Mutating a nanobody against a helix-turn-helix domain protein

An isoleucine on a short strand, with a valine and a histidine nearby, marks the site where this nanobody meets its target, a helix-turn-helix domain containing protein. All structures and binding effects here are computational predictions, with no experimental measurement behind them.

Target sequence: MKTQTSQNERILRHLRTAGSITWVEASDSYGVRSLTRRIRDLRDLGHQIIAETKAHKVTGQRYVRYHLVESPAQRAAA

Starting nanobody: QVKLEESGGGLVQAGRSLRLSCAASEHFSSYSIMGWFRQAPGKERESVAVISASGDSTSYADSVKGRFTISRDNAKKTLYLQMNSLKPEDTAVYYCAAYDISRRGWVSWGQGTQVTVSS

Predicted complex (target, then binder):
């Protein structure tokens, strides 16, 4: 659907710019309600995205931060 | 900079298994996202599998899903790739790498281990 594709593009742009995203950031910045589905769509397109479960330092509440870990094409540096 | 050293490569027949290991010399392996990459002759290096620092989250290339398993032992500072049901298309030099979240990049690479799968 056009709306899902547009959300995928916004999430990908955020990941490329900031390196990672949480549910709250996706909701507040882009109105995205299902970040997990957007991440799955991006993974299906070949983007390497890894989830980290974290605990809020003050409250102890657990949340997930998704990292874009794509590497540019690289040759051995040696 | 963390030093990474791969081992476990070799020549195997299609359908067989290999297990690659990657030893890390420093604390990066305990706090770093890590991954396996491969490069076949004439091709660009491609991601094979990635694992979170805790080991709780993994991601695989479509071509290896269901056949390869990435894992890590943070106490031993070692990353593993279990490669089952190997195919000739898996022939490549396999590289271990560590991702630096603050630099947002794969900043440390091993020298690679050759895996050759014969039909």
């Amino acid at each position: 659907m056009k709306t899902q594709t547009s959300q995928n593009e916004r999430i990908l742009r955020h990941l490329r710019t900031a390196g990672s995203i949480t549910w709250v950031e996706a909701s507040d910045s882009y109105g995205v309600r299902s970040l997990t589905r957007r991440i799955r769509d991006l993974r299906d397109l070949g983007h390497q995205i890894i989830a980290e479960t974290k605990a809020h330092k003050v409250t102890g509440q657990r949340y997930v931060r998704y990292h874009l870990v794509e590497s540019p094409a690289q040759r051995a540096a040696a | 900079q963390v030093k990474l050293e791969e081992s476990g490569g070799g020549l195997v027949q299609a359908g067989r298994s290999l297990r690659l290991s990657c030893a890390a010399s420093e604390h990066f392996s305990s706090y770093s996202i890590m991954g396996w990459f491969r490069q076949a002759p004439g091709k660009e290096r491609e991601s094979v599998a990635v694992i979170s620092a805790s080991g709780d989250s993994t991601s695989y290339a479509d071509s290896v899903k269901g056949r390869f398993t990435i894992s890590r032992d943070n106490a031993k500072k070692t990353l593993y790739l279990q490669m089952n049901s190997l195919k000739p298309e898996d022939t490549a030099v396999y590289y271990c790498a560590a991702y630096d979240i603050s630099r947002r990049g794969w900043v440390s690479w091993g020298q690679g281990t050759q895996v050759t799968v014969s039909s």

Residues are numbered sequentially along each chain, without an antibody numbering scheme. At the start, the binder's I33, V50 and S57 gather around the target's I50, while its CDR3 loop reaches the target's T17, A18 and H67 to V69. Each step mutates the best design so far and is judged against it.

1. What happens when the binder takes S57W and I101Q together? The predicted effect is negative. S57, in CDR2, rests against the target's I50 and A51 and hydrogen-bonds to the A51 backbone, while I101, in CDR3, leans on the target's H67. The variant cannot be placed reliably, so its contacts are unknown. Tryptophan's bulk or glutamine's polarity could be responsible, and neither mutation is kept.

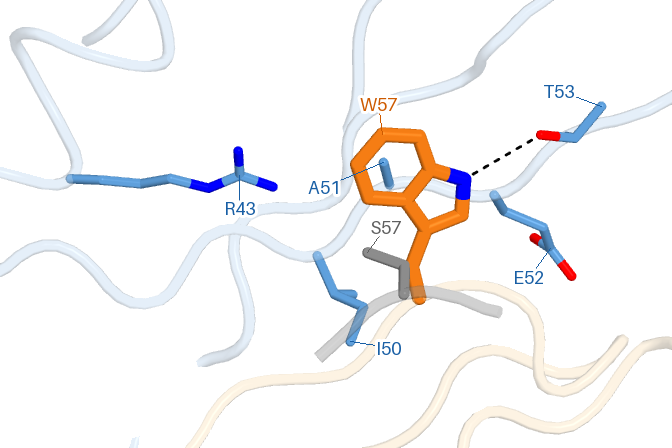
S57W beside target R43 and I50 to T53, with the old side chain gray, the new one orange and target residues blue. Only one of the repeated predictions is pictured each time, with dashes for its possible hydrogen bonds; the text counts only contacts that most of the models share.

2. How does R104M, in CDR3, fare? The predicted effect is neutral. Arginine hydrogen-bonds to the backbone of the target's T17 and A18 and lies against A18. Methionine gives up those bonds but covers A18 and G19, and its backbone bonds to the target's R75. The exchange seems roughly even, and R104 stays.

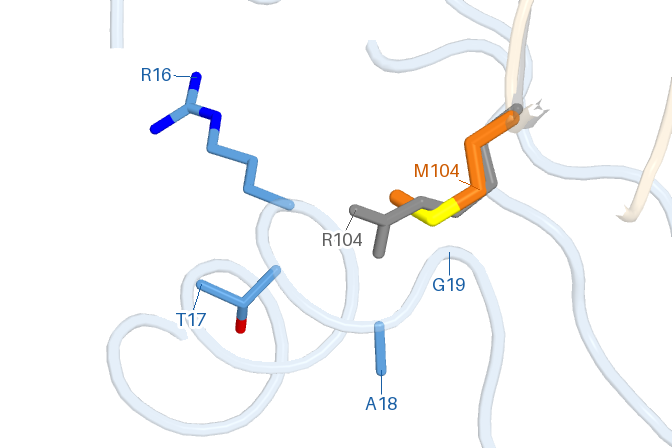
R104M with target R16, T17, A18 and G19.

3. What does I33Y do in CDR1? Predicted affinity decreases sharply. Isoleucine sits against the target's I50, H67 and V69, a largely nonpolar patch, and tyrosine yields no dependable model of the complex. Its ring and hydroxyl together may be hard to accommodate there, so I33 remains.

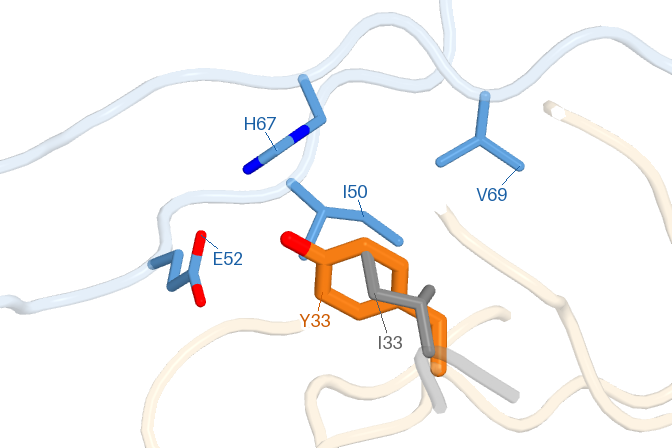
I33Y with target I50, E52, H67 and V69.

4. What about S57I on its own? It underperforms in silico by a wide margin and is dropped. Serine's contacts with the target's I50 and A51 give way to an uncertain binding arrangement. A branched, nonpolar side chain plausibly fits poorly beside the A51 backbone, whose polar groups need partners.

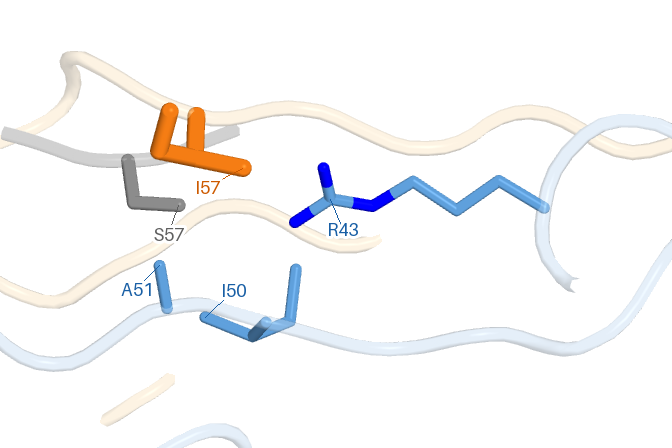
S57I with target R43, I50 and A51.

5. How do I33F and S59T perform as a pair? Predicted affinity is about unchanged. Phenylalanine keeps isoleucine's contacts with the target's I50, H67 and V69 and adds E52. In CDR2, threonine only grazes the target's Q48 to I50, losing serine's hydrogen bond to Q48, and the binder's S47 loses its bond to Q48 too. Gains and losses may cancel, and the pair is not kept. A ring can apparently fit at 33, which hints that tyrosine's hydroxyl is the difficulty in step 3.

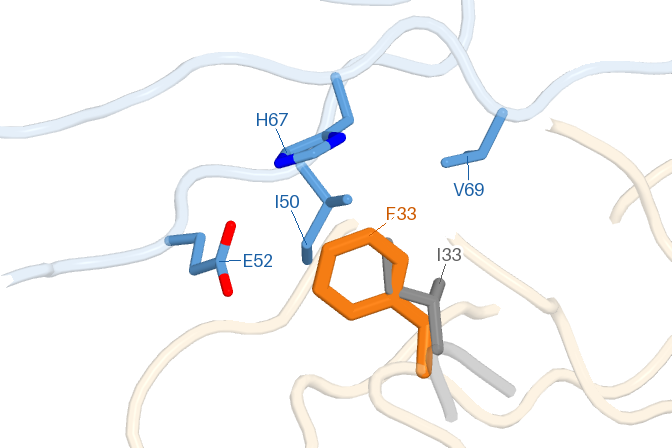
I33F with target I50, E52, H67 and V69.

6. What follows from W106T, in CDR3? The variant underperforms in silico. Tryptophan lays a broad surface on the target's V69, and with threonine the complex has no trustworthy placement. The small side chain probably cannot replace that cover, and W106 stays.

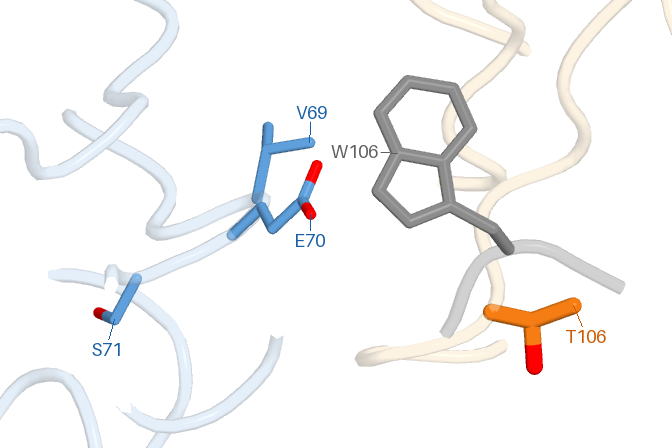
W106T with target V69, E70 and S71.

7. What do S52N and S57D do together in CDR2? Predicted affinity increases. The binder's S52 only brushes the target's I50 and A51, whereas asparagine rests on I50 and hydrogen-bonds to the A51 backbone. Aspartate at 57 keeps serine's contacts and adds a salt bridge to the target's R43. Elsewhere, the binder's V50 gains contact with the target's Q48, and its I33 leaves V69. Short polar side chains seem to suit this strand edge, though the credit cannot be divided. Both mutations enter the best design so far.

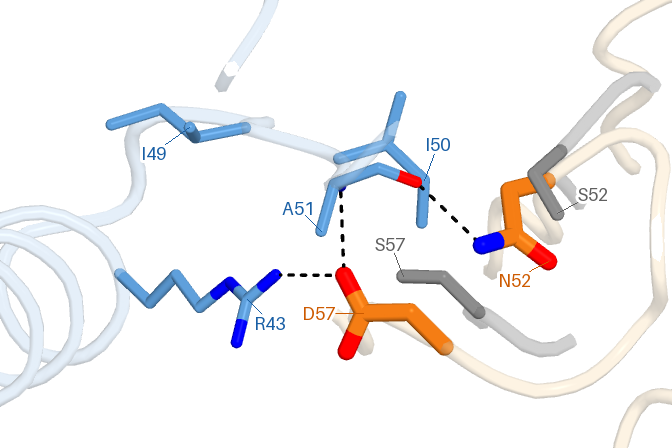
S57D and S52N with target R43, I49, I50 and A51.

8. With N52 in place, what is the effect of D57I? The predicted effect is strongly negative. Isoleucine can supply neither aspartate's charge for the target's R43 nor a side-chain hydrogen bond, and no reliable complex emerges. Together with step 4, this suggests that position 57 needs polarity. D57 stays.

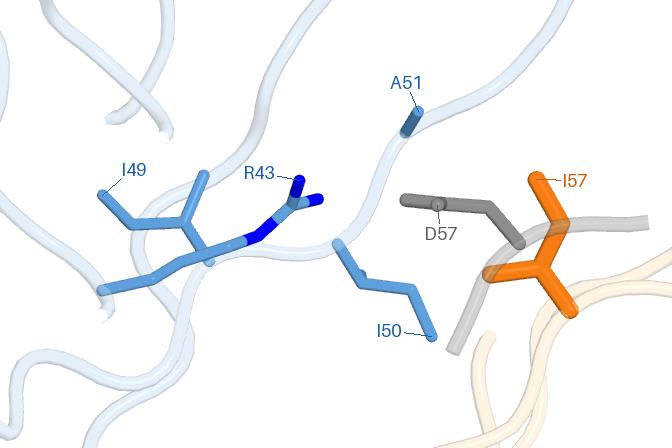
D57I with target R43, I49, I50 and A51.

9. Does I33L, a change in branching alone, matter? It outperforms the best design so far in silico and is carried forward. Both side chains touch the target's I50, but the nanobody shifts. Its framework residue F37 meets the target's P72, and its Y99 lies against E70 and bonds to that residue's backbone. In exchange, the binder's S47 stops resting on the target's Q48, its S59 loses the bond to Q48, and its V50 leaves V69. The benefit probably comes from this reseating, since leucine's own contact list does not explain it.

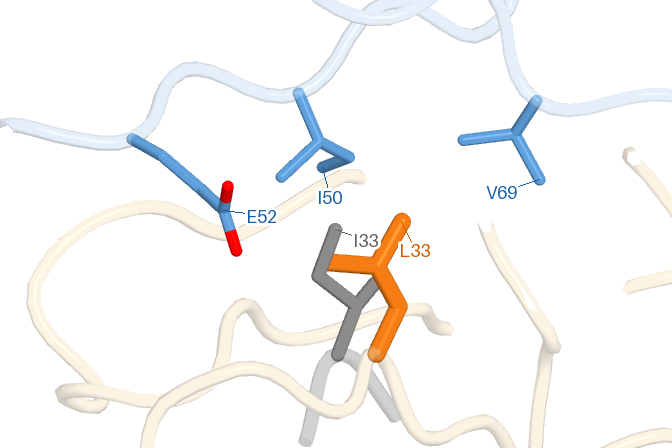
I33L with target I50, E52 and V69.

10. What comes of A53S, in CDR2? The predicted effect is positive. Alanine has no lasting contact with the target, while serine hydrogen-bonds to the target's E52 through both backbone and side chain. The binder's L33 now touches E52 as well. A hydroxyl is a natural partner for glutamate and adds little bulk, which likely accounts for the gain. S53 joins the best design so far.

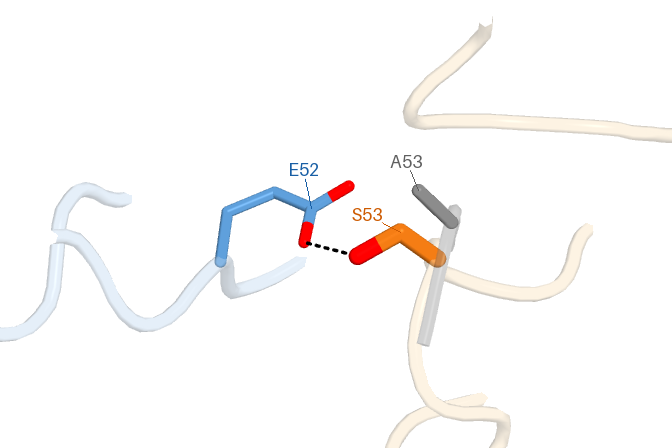
A53S with target E52.

11. What happens when N52Q lengthens the binder's side chain by one carbon? Predicted affinity decreases steeply. Asparagine bonds to the target's A51 backbone, but glutamine only skims R43, I49 and A51, and the nanobody moves. Its L33 trades the target's E52 for V69, its V50 leaves I50, and its S53 loses the backbone bond to E52. New contacts from the binder's I101 to I50 and E52 do not compensate. The amide seems to need asparagine's exact reach, so N52 is retained.

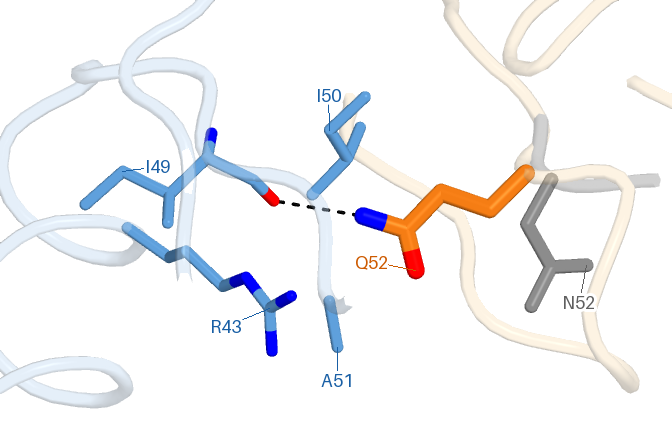
N52Q with target R43, I49, I50 and A51, the old binder laid onto the new pose.

12. How does L33K compare? It underperforms badly in silico. Leucine lies against the target's I50 and E52, and with lysine the binding arrangement is unresolved. Although E52 offers an opposite charge, burying lysine's charged tip near I50 probably costs too much. L33 stays.

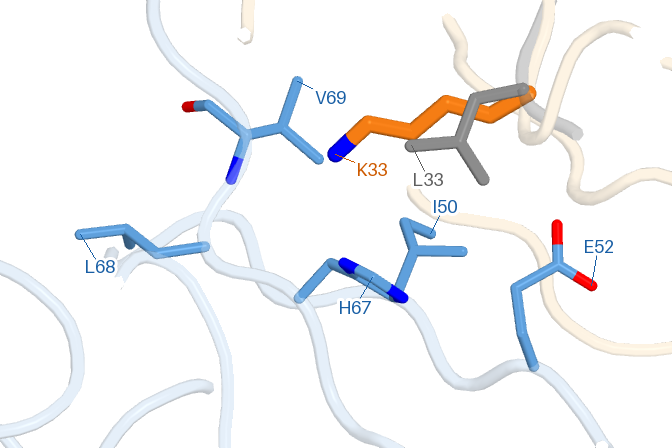
L33K with target I50, E52, H67, L68 and V69, the variant laid onto the earlier design's pose.

13. What about L33W combined with G105R? The predicted effect is again strongly negative. Tryptophan replaces the leucine touching the target's I50 and E52, and arginine replaces a CDR3 glycine with no stable target contact. The variant finds no convincing placement. Crowding at 33 or lost loop flexibility at 105 could explain this, and both mutations are discarded.

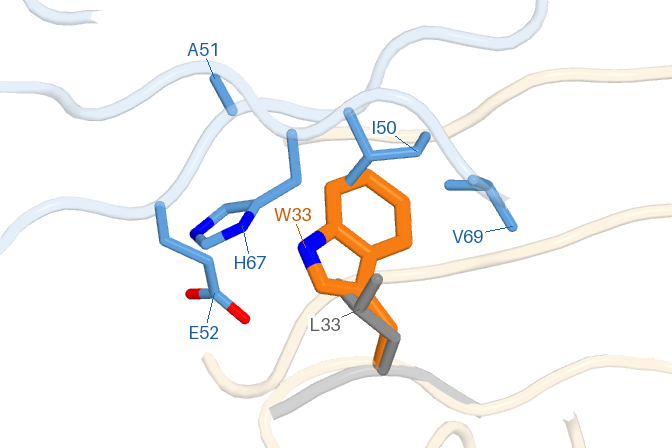
L33W with target I50, A51, E52, H67 and V69, the variant laid onto the earlier design's pose.

14. What does R104Y do in CDR3? Predicted affinity decreases greatly. By now, the arginine bonds to the backbone of the target's R16 and T17, touches G19 and forms a salt bridge with E70. Tyrosine keeps only the G19 contact. The binder's Y99 also loses E70 and its W106 loses P72, although its L33 gains H67. Methionine is tolerated in step 2, before this salt bridge exists, so arginine may have become more important, or a rigid ring may fit worse than a flexible chain. R104 remains.

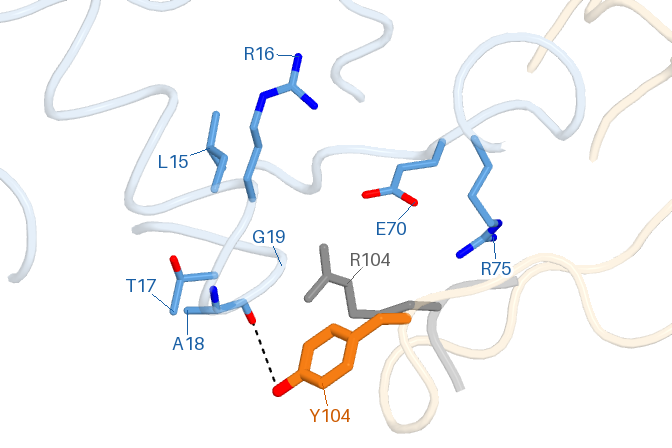
R104Y with target L15 to G19, E70 and R75.

15. How does the binder respond to N52K with D57N? It underperforms heavily in silico, and the pair is set aside. Both original residues bond to the target's A51 backbone, and D57 also pairs with R43. The variant's contacts cannot be established. Removing a negative charge while adding a long, positive side chain near R43 is plausibly unfavorable, but the two effects cannot be separated.

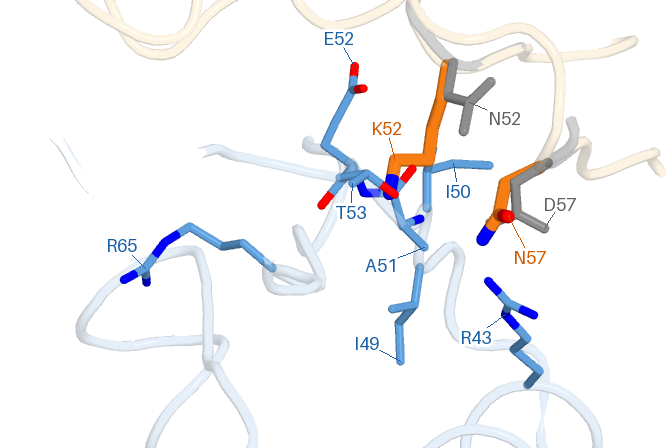
D57N and N52K with target R43, I49 to T53 and R65, the variant laid onto the earlier design's pose.

16. What is the effect of reversing a CDR3 charge with R103E? Predicted affinity stays about the same. Neither arginine nor glutamate holds a persistent contact with the target, which probably explains the indifference. The mutation is not adopted.

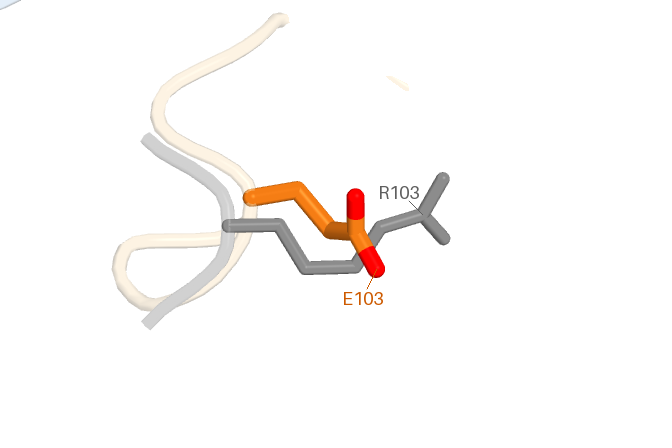
R103E, with no target residue close enough to be drawn.

The best design overall comes from step 10 and carries I33L, S52N, A53S and S57D. It far outperforms the starting nanobody in silico, with moderate confidence in its predicted interface.

Final design: QVKLEESGGGLVQAGRSLRLSCAASEHFSSYSLMGWFRQAPGKERESVAVINSSGDDTSYADSVKGRFTISRDNAKKTLYLQMNSLKPEDTAVYYCAAYDISRRGWVSWGQGTQVTVSS

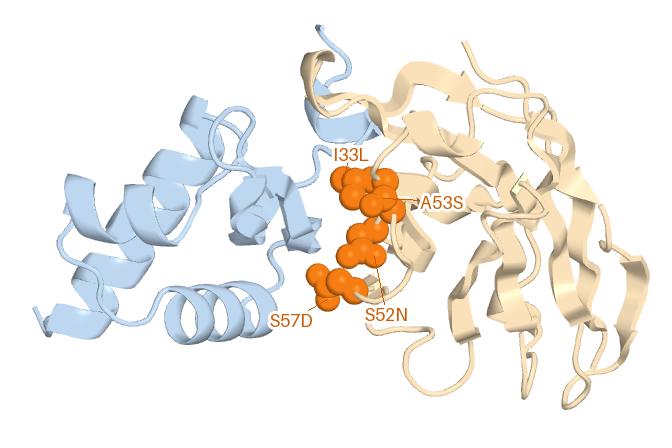
The whole final complex, with the target pale blue, the binder pale orange and side chains that differ from the start as orange spheres.

Along the target's strand, the predictions favor short polar side chains in the binder's CDR2: asparagine at 52 for the A51 backbone, serine at 53 for E52, and aspartate at 57 for A51 and R43. The target's I50 takes nonpolar cover from the binder's V50 and a medium-sized side chain at 33, with leucine the best of those tried.

Around the target's V69, E70 and P72, the modelled interface relies on the binder's aromatic F37, Y99, W106 and W109, of which only W106 is tested. The binder's R104 links the target's R16 and T17 backbone with E70, while its I101 touches H67 and its S47 bonds to Q48. Position 103 appears tolerant.

The predictions argue against tyrosine or lysine at binder position 33, glutamine at 52, isoleucine at 57, tyrosine at 104 and threonine at 106. Tryptophan at 33 or 57 and lysine at 52 are also suspect, though each is seen only alongside another mutation.